The target is a histone deacetylase superfamily protein from candidate division NC10, possibly a single domain of it: MDRAFAFIGAGGHHAGVDFFGGYCCFNDVAIAIAHLRNTYGVRRFAILDTDAHHGDGTRDIVQEDPDVLHVCICGMNYVSPDGTKVDVPAPWGGRDPDEAYLKTAESAFASRVRDFRPDLTVWYFGFDGHRGDYGDMGLSLRCFVGLADFMVGAARDASSGKLLTVLGGGSRTDLATMIIPQVIHRLGAE

The starting design is a 63-residue minibinder: SLLSAVAFQHGKKTFEFAYLDKKGKLKSVFKELENSLMKSFAITEDGILFIEFFDGSKEIRKL

Co-folded model of the target and the binder:
């Protein structure tokens, strides 16, 4: 299985709003990692976290795990001593938020994932940064399609094409219906 | 309430649901679903699996 899409269950406090709109329970990332390690022998993970609000939760889970590279595009600027926990400021302002975000993601992750050499490249995909969602960074479908294409290429270069995309943040059903099928299509285009 | 869970799509309609049961033990199960485009899912503490697909159809299964 070279590329897969994973769905976070609607556990916890947001389950009644919609099945995508559960804020990711921090346990769901831990479940994914533990299951893949225990059942499939996947040991090293490189995660690009593009969820506007869940980076802290994921970071808490993986902070002490040297076999996890976690790159979060957030409001922070931080690199851990071993270089495996990285916060990069999300771009702010400007004419083309999609292009700025894509360039930020590429510059933060492409060389790091290649140098890390994971068994599995992971996109913790949240669309809550889309214009009009609760994490609004002015992003549109073009950004998420571009990120999908970038992550396919990054996984090809760093993990022999092994890519897992995990659905993280996003609350609006209309946005989920627009974005997720097109992301899935890009992940399966090859 | 609902269990913490992740679904992995292994094939066109083949999904693996990994979850923590009520006692905190990690379990998983494979299901062949009616549709390939899962939108969302939930698992109850009693082991009922609810699935919604992008075409609006729904599926209710036991674990």
């Amino acid at each position: 299985m070279d590329r897969a899409f994973a769905f976070i269950g609607a556990g916890g406090h947001h389950a009644g709003v919609d099945f995508f709109g559960g804020y990711c329970c921090f346990n769901d990332v831990a479940i994914a990692i533990a299951h893949l390690r225990n059942t499939y022998g996947v040991r090293r993970f490189a995660i690009l976290d593009t969820d506007a609000h869940h980076g802290d939760g994921t970071r808490d889970i993986v902070q002490e795990d040297p076999d996890v590279l976690h790159v979060c595009i957030c409001g922070m600027n931080y690199v851990s001593p071993d270089g495996t926990k990285v916060d990069v400021p999300a771009p702010w302002g400007g004419r083309d938020p999609d292009e700025a975000y894509l360039k930020t993601a590429e510059s933060a992750f492409a060389s790091r994932v290649r140098d890390f050499r994971p068994d599995l490249t992971v996109w913790y995909f949240g669309f809550d940064g889309h214009r009009g969602d609760y994490g609004d960074m002015g992003l549109s479908l073009r950004c998420f399609v571009g990120l999908a294409d970038f992550m396919v290429g990054a996984a090809r270069d760093a993990s022999s094409g092994k890519l897992l995309t995990v659905l993280g943040g996003g609350s609006r059903t209309d946005l989920a219906t627009m974005i997720i099928p097109q992301v899935i299509h890009r992940l399966g285009a090859e | 309430s609902l269990l913490s869970a992740v679904a992995f799509q292994h094939g066109k309609k083949t999904f693996e649901f990994a979850y923590l049961d009520k006692k905190g033990k990690l379990k998983s199960v494979f299901k062949e679903l009616e549709n390939s485009l899962m939108k969302s899912f939930a698992i109850t503490e009693d082991g009922i699996l609810f699935i919604e697909f992008f075409d609006g159809s729904k599926e209710i299964r036991k674990l």

The binder's first strand pairs with the target's backbone at Phe5, Phe7 and Gly9. Its side chains cover the target's helical surface from Ile31 to Tyr40, and its loops reach another helix around Ile180. All structures and changes in binding described here come from computation, not experiment. Each mutant is made from the baseline, the best design so far, and its substitutions are kept only if it does better.

What does threonine in place of Glu16 do? This second-strand glutamate hydrogen-bonds to the target's His35 and Tyr40 and rests against both. The substitution is predicted to be severely damaging. No reliable bound arrangement emerges, perhaps because threonine is too short to reach those partners.

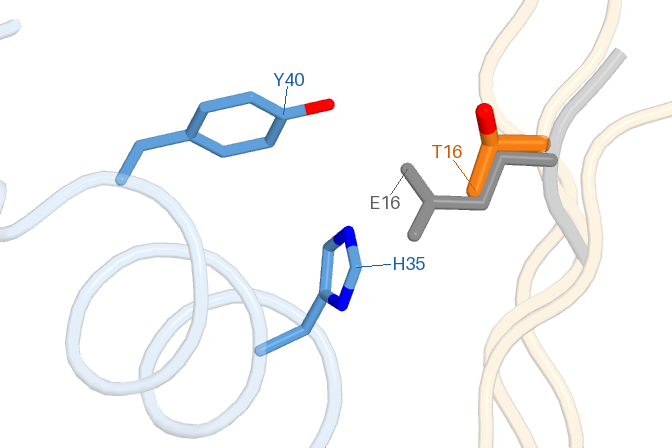
Threonine (orange) in place of the binder's Glu16 (gray), with target His35 and Tyr40 (blue). Here and below, any dashes link polar atoms that lie close in one sampled model; the text follows the consensus of the predictions, so the two can differ.

How does arginine in place of Ser4 fare? This loop serine only grazes the target's Cys25, Asp28 and Ile31. The mutant is expected to be a stronger binder and becomes the baseline. Arg4 forms a salt bridge with target Asp28 and lies against Ile31, which probably outweighs the backbone hydrogen bonds that the binder's Ala5 and Gln9 lose as it shifts.

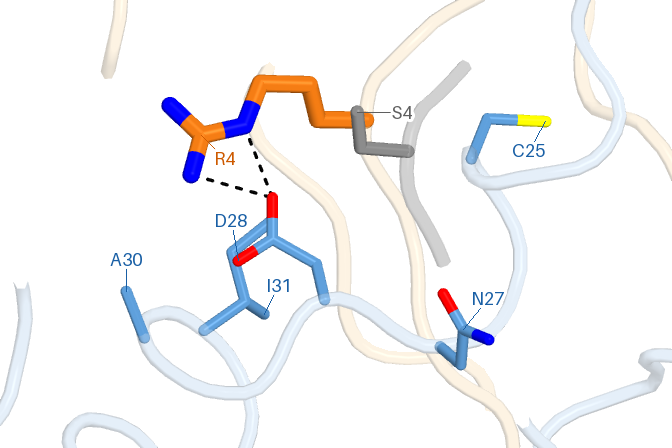
Arginine in place of Ser4, near target Cys25, Asp28 and Ile31.

What about lysine in place of Phe8, leucine in place of Phe30 and methionine in place of Ile51? First-strand Phe8 nestles among the target's Phe7, Ala32, His35, Leu36 and Leu164; the other two brush target Tyr40 and Phe20, respectively. This set is computed to be highly unfavorable. It yields no dependable complex, and a charge in Phe8's largely nonpolar pocket is the likeliest cause.

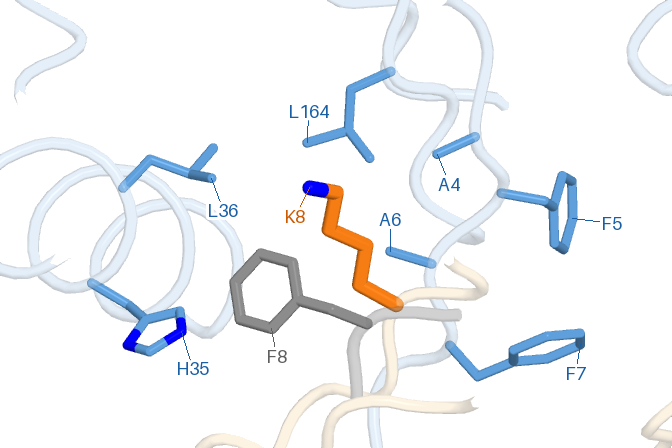
Lysine in place of Phe8, near target Phe7, His35, Leu36 and Leu164.

What happens with phenylalanine in place of Leu26? This third-strand leucine contacts the target's Ala34 and His35. The substitution is predicted to impair binding. The ring meets target Ile31 and Ala34 but leaves His35, suggesting that its bulk forces a poorer fit on the helix.

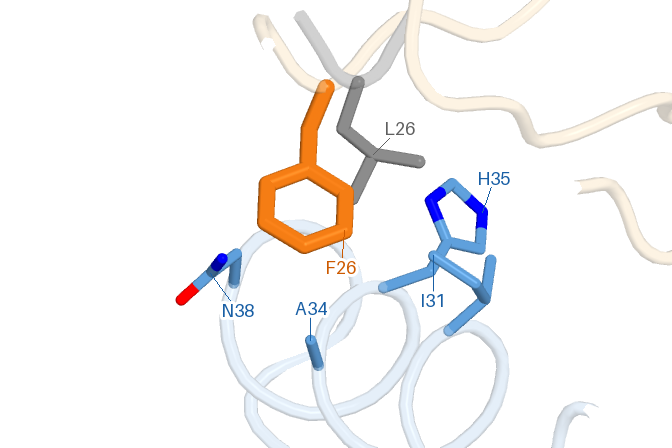
Phenylalanine in place of Leu26, near target Ile31, Ala34 and His35.

What follows from methionine in place of both Phe8 and Gln9, plus phenylalanine in place of Ser40? Phe8 fills its pocket, Gln9 touches target Phe7, and Ser40 skims target Ala10, Gly12 and Phe20. A weaker binder is expected. Met8 reaches only target Ala6 and His35, Met9 bonds to the backbone of target Phe5, and Phe40 finds no lasting partner. Poorer pocket filling may outweigh contacts gained elsewhere.

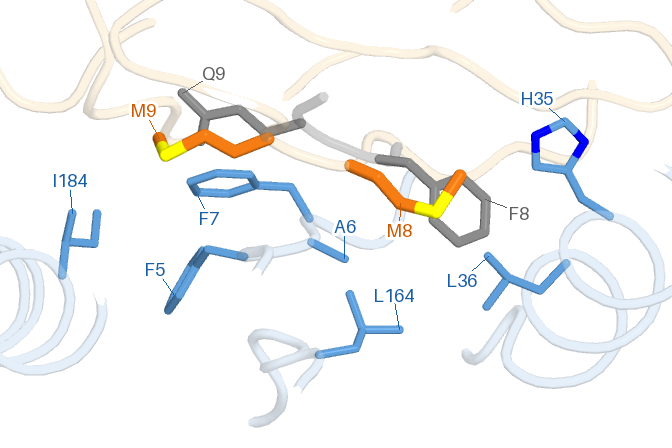
Methionines in place of Phe8 and Gln9, near target Phe5, Ala6 and His35.

How does isoleucine in place of Phe54 compare? This loop residue leans on the target's Ala176 and Ile180. The substitution is predicted to be tolerated, with no clear gain, so the baseline stands. Ile54 contacts target Thr177, Ile180 and Pro181, so this patch apparently does not require a ring.

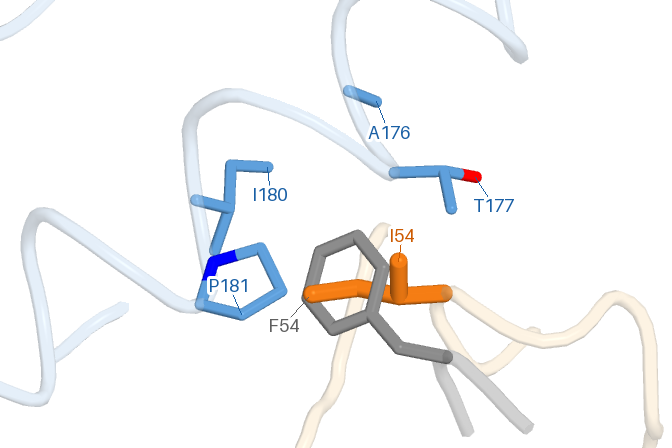
Isoleucine in place of Phe54, near target Thr177, Ile180 and Pro181.

What does histidine in place of Glu16 do? The glutamate bonds to the target's His35 and Tyr40. Histidine is expected to reduce affinity sharply. No convincing complex forms; the ring probably cannot reproduce the carboxylate's charge and hydrogen-bond geometry.

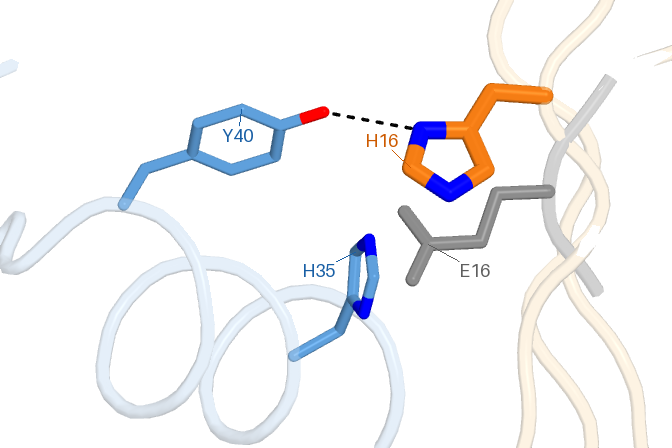
Histidine in place of Glu16, beside target His35 and Tyr40.

What about lysine in place of Leu3, a loop residue with no stable target contact? It is computed to be unfavorable. Lys3 finds no partner either, and the shifted binder gains contacts elsewhere, so the contacts leave this result unexplained.

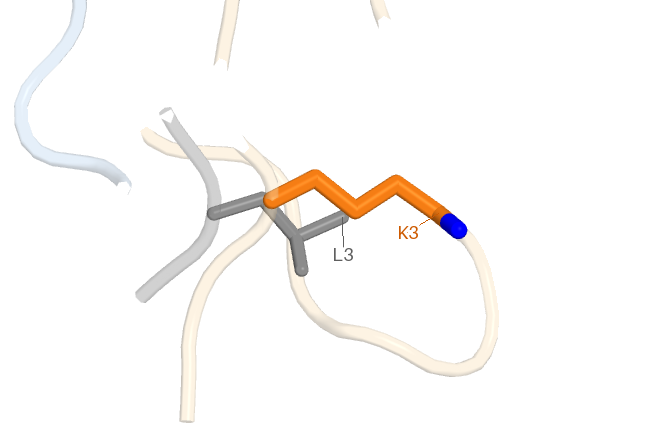
Lysine in place of Leu3, with no target residue close enough to show.

What comes of phenylalanine in place of Leu2, valine in place of Ala5 and glutamate in place of Phe54? Leu2 has no consistent partner, Ala5 grazes target Asp28 and Ile31, and Phe54 rests on target Ala176 and Ile180. The combination is predicted to be damaging. Contacts at positions 2 and 5 stay as they were, while Glu54 loses hold of the helix, plausibly because a charge suits that nonpolar patch poorly.

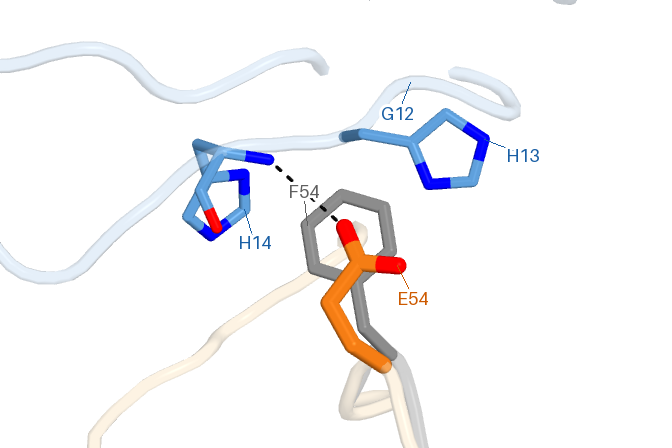
Glutamate in place of Phe54, with the old binder overlaid on the new pose, near target Gly12, His13 and His14.

How do valine in place of Ala18, lysine in place of Glu34 and asparagine in place of Leu37 fare? Second-strand Ala18 touches target His35; in the loop, Glu34 has no regular contact and Leu37 just reaches target Ile184. This mutant is expected to be a weaker binder. Val18 adds target Ile31, neither new loop residue engages, and the binder's Val6 leaves target Ala32. Crowding by Val18 is one possible cause.

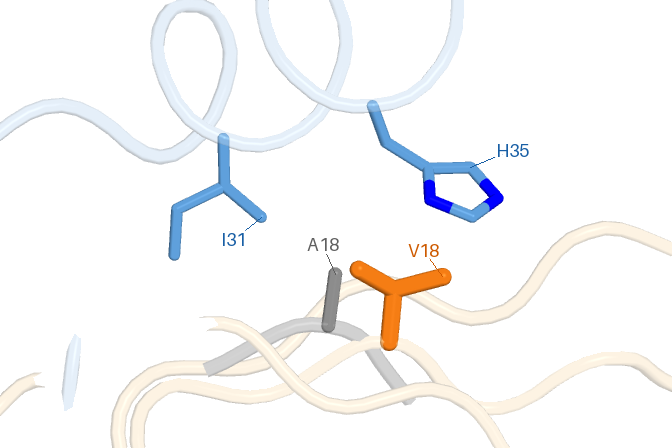
Valine in place of Ala18, beside target Ile31 and His35.

What happens with glutamine in place of Arg4, valine in place of Ala18 and isoleucine in place of Phe54? On the target, Arg4 engages Asp28 and Ile31, Ala18 meets His35, and Phe54 meets Ala176 and Ile180. Together the substitutions are predicted to impair binding. Val18 and Ile54 repeat their earlier contacts, while neutral Gln4 loses the salt bridge. Since Ile54 is tolerated alone, suspicion falls on the other two.

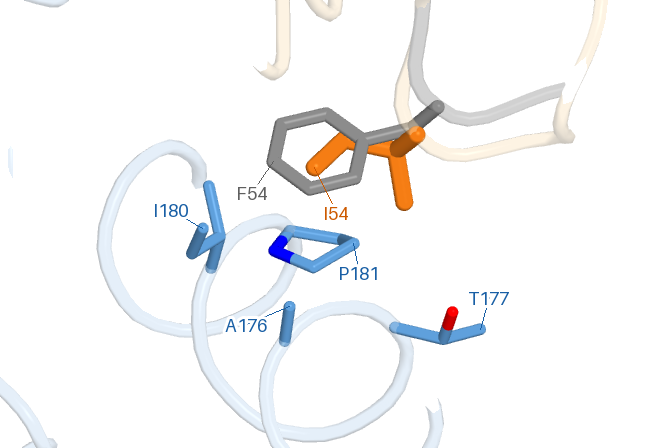
Isoleucine in place of Phe54, near target Ala176, Thr177, Ile180 and Pro181.

What about glutamate in place of Ala7, leucine in place of Phe41 and lysine in place of Ala42? Among these strand residues, Ala7 skims target residues Phe7 to Gly9, Phe41 brushes target Gly9 and Phe20, and Ala42 sits against that same Phe20. The result is computed to be very unfavorable. No trustworthy placement emerges, possibly because long, charged side chains do not fit where the alanines sit.

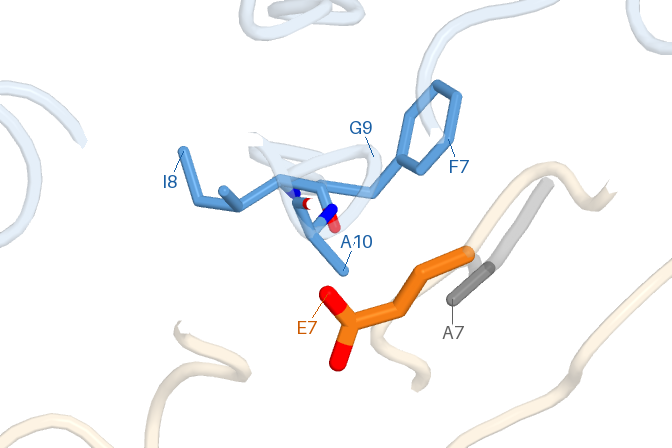
Glutamate in place of Ala7, overlaid on the earlier pose, near target Phe7, Ile8 and Gly9.

What follows from alanine in place of Val6, serine in place of Lys23 and tyrosine in place of Phe41? First-strand Val6 contacts target Ile31 and Ala32, loop residue Lys23 lacks a stable partner, and Phe41 grazes target Gly9 and Phe20. The set is predicted to be advantageous and joins Arg4 in the baseline. Ala6 keeps the valine's partners, Ser23 stays free, and Tyr41 lightly touches target Gly9 and Ala10. The binder shifts, but the contacts offer no clear explanation.

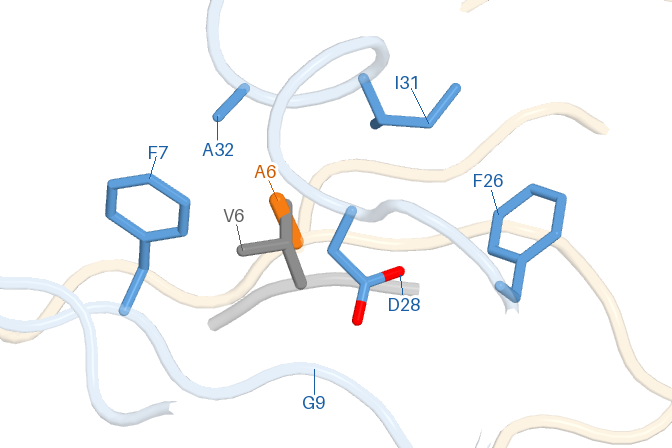
Alanine in place of Val6, near target Ile31 and Ala32.

What does tyrosine in place of Phe54 do? The phenylalanine now lies against the target's Leu167, Ala176 and Ile180. Predicted affinity is about the same, and the baseline is unchanged. Tyr54 keeps those contacts and adds target Phe127 and a backbone hydrogen bond with Thr173; the cost of shielding its hydroxyl from water may offset these gains.

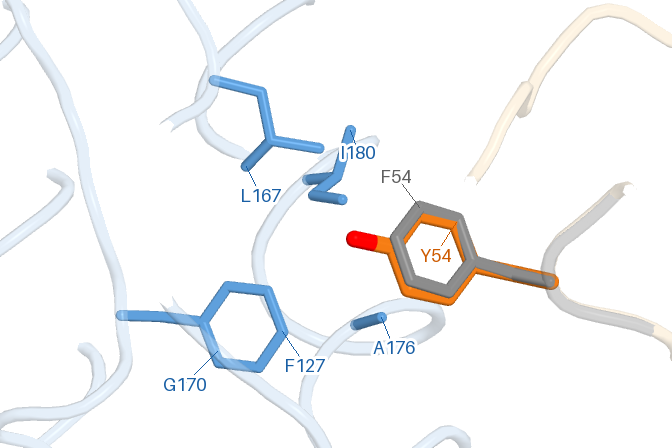
Tyrosine in place of Phe54, with the old binder overlaid on the new pose, near target Phe127, Leu167 and Ile180.

How do tyrosine in place of Phe8, tryptophan in place of Lys39 and alanine in place of Phe54 compare? Phe8 occupies the pocket by target Leu36, Lys39 skims target Leu167 and Thr173, and Phe54 covers the target's Ile180 patch. A far weaker binder is expected. Tyr8 hydrogen-bonds to the backbone of target Ala32, Trp39 meets target Ile8, Ala176 and Ile180, and Ala54 touches only target Pro181. A buried hydroxyl, added bulk or lost packing could each be responsible.

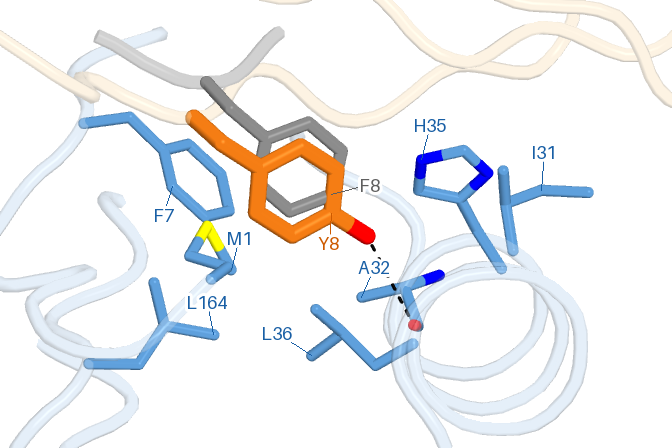
Tyrosine in place of Phe8, near target Ala32, His35, Leu36 and Leu164.

What comes of isoleucine in place of Leu26, with leucine in place of both Met38 and Phe54? Leu26 touches target Ala34 and His35, loop residue Met38 has no lasting contact, and Phe54 meets target Leu167, Ala176 and Ile180. This mutant is predicted to improve binding and becomes the baseline. Ile26 adds target Ile31, Leu38 reaches target Cys25, and Leu54 spans target Ala176, Thr177, Ile180 and Pro181. Broader nonpolar packing probably helps, although no single substitution can take the credit.

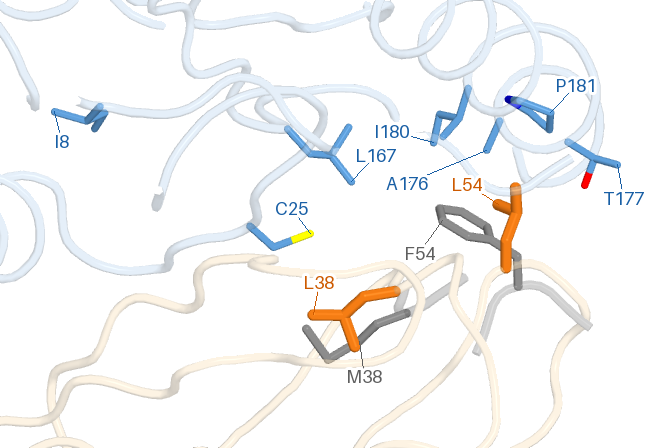
Leucines in place of Phe54 and Met38, near target Cys25, Ala176, Ile180 and Pro181.

The best design carries Arg4, Ala6, Ser23, Ile26, Leu38, Tyr41 and Leu54. Its interface is confidently modelled, and it is expected to be a much stronger binder than the start: SLLRAAAFQHGKKTFEFAYLDKSGKIKSVFKELENSLLKSYAITEDGILFIEFLDGSKEIRKL

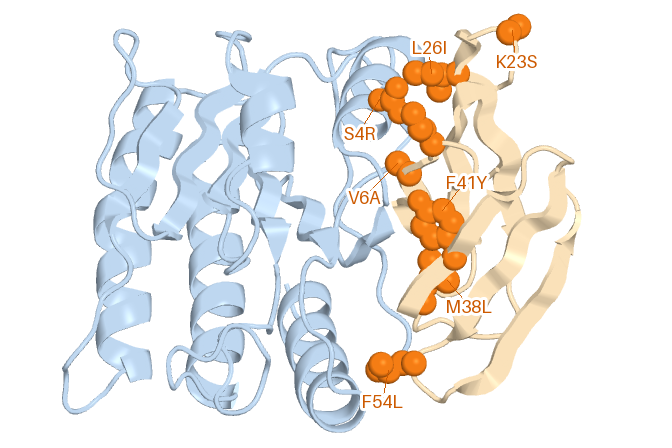
The whole final complex, with the target pale blue, the binder pale orange and side chains that differ from the start as orange spheres.

Against this target, the predictions favor two polar anchors: glutamate at binder position 16 for target His35 and Tyr40, and arginine at 4 for target Asp28. They also favor phenylalanine at 8, in the pocket lined by target Ala32, His35, Leu36 and Leu164, although its replacements all come with other substitutions. Around these, the favored binder has alanines at 6 and 18, isoleucine at 26, leucine at 38 and a sizeable hydrophobic residue, aliphatic or aromatic, at 54.

The predictions argue against threonine or histidine at 16, phenylalanine at 26 and lysine at 3. Less directly, the combined mutants warn against charges at 7, 8, 42 and 54, and against shrinking position 54 to alanine.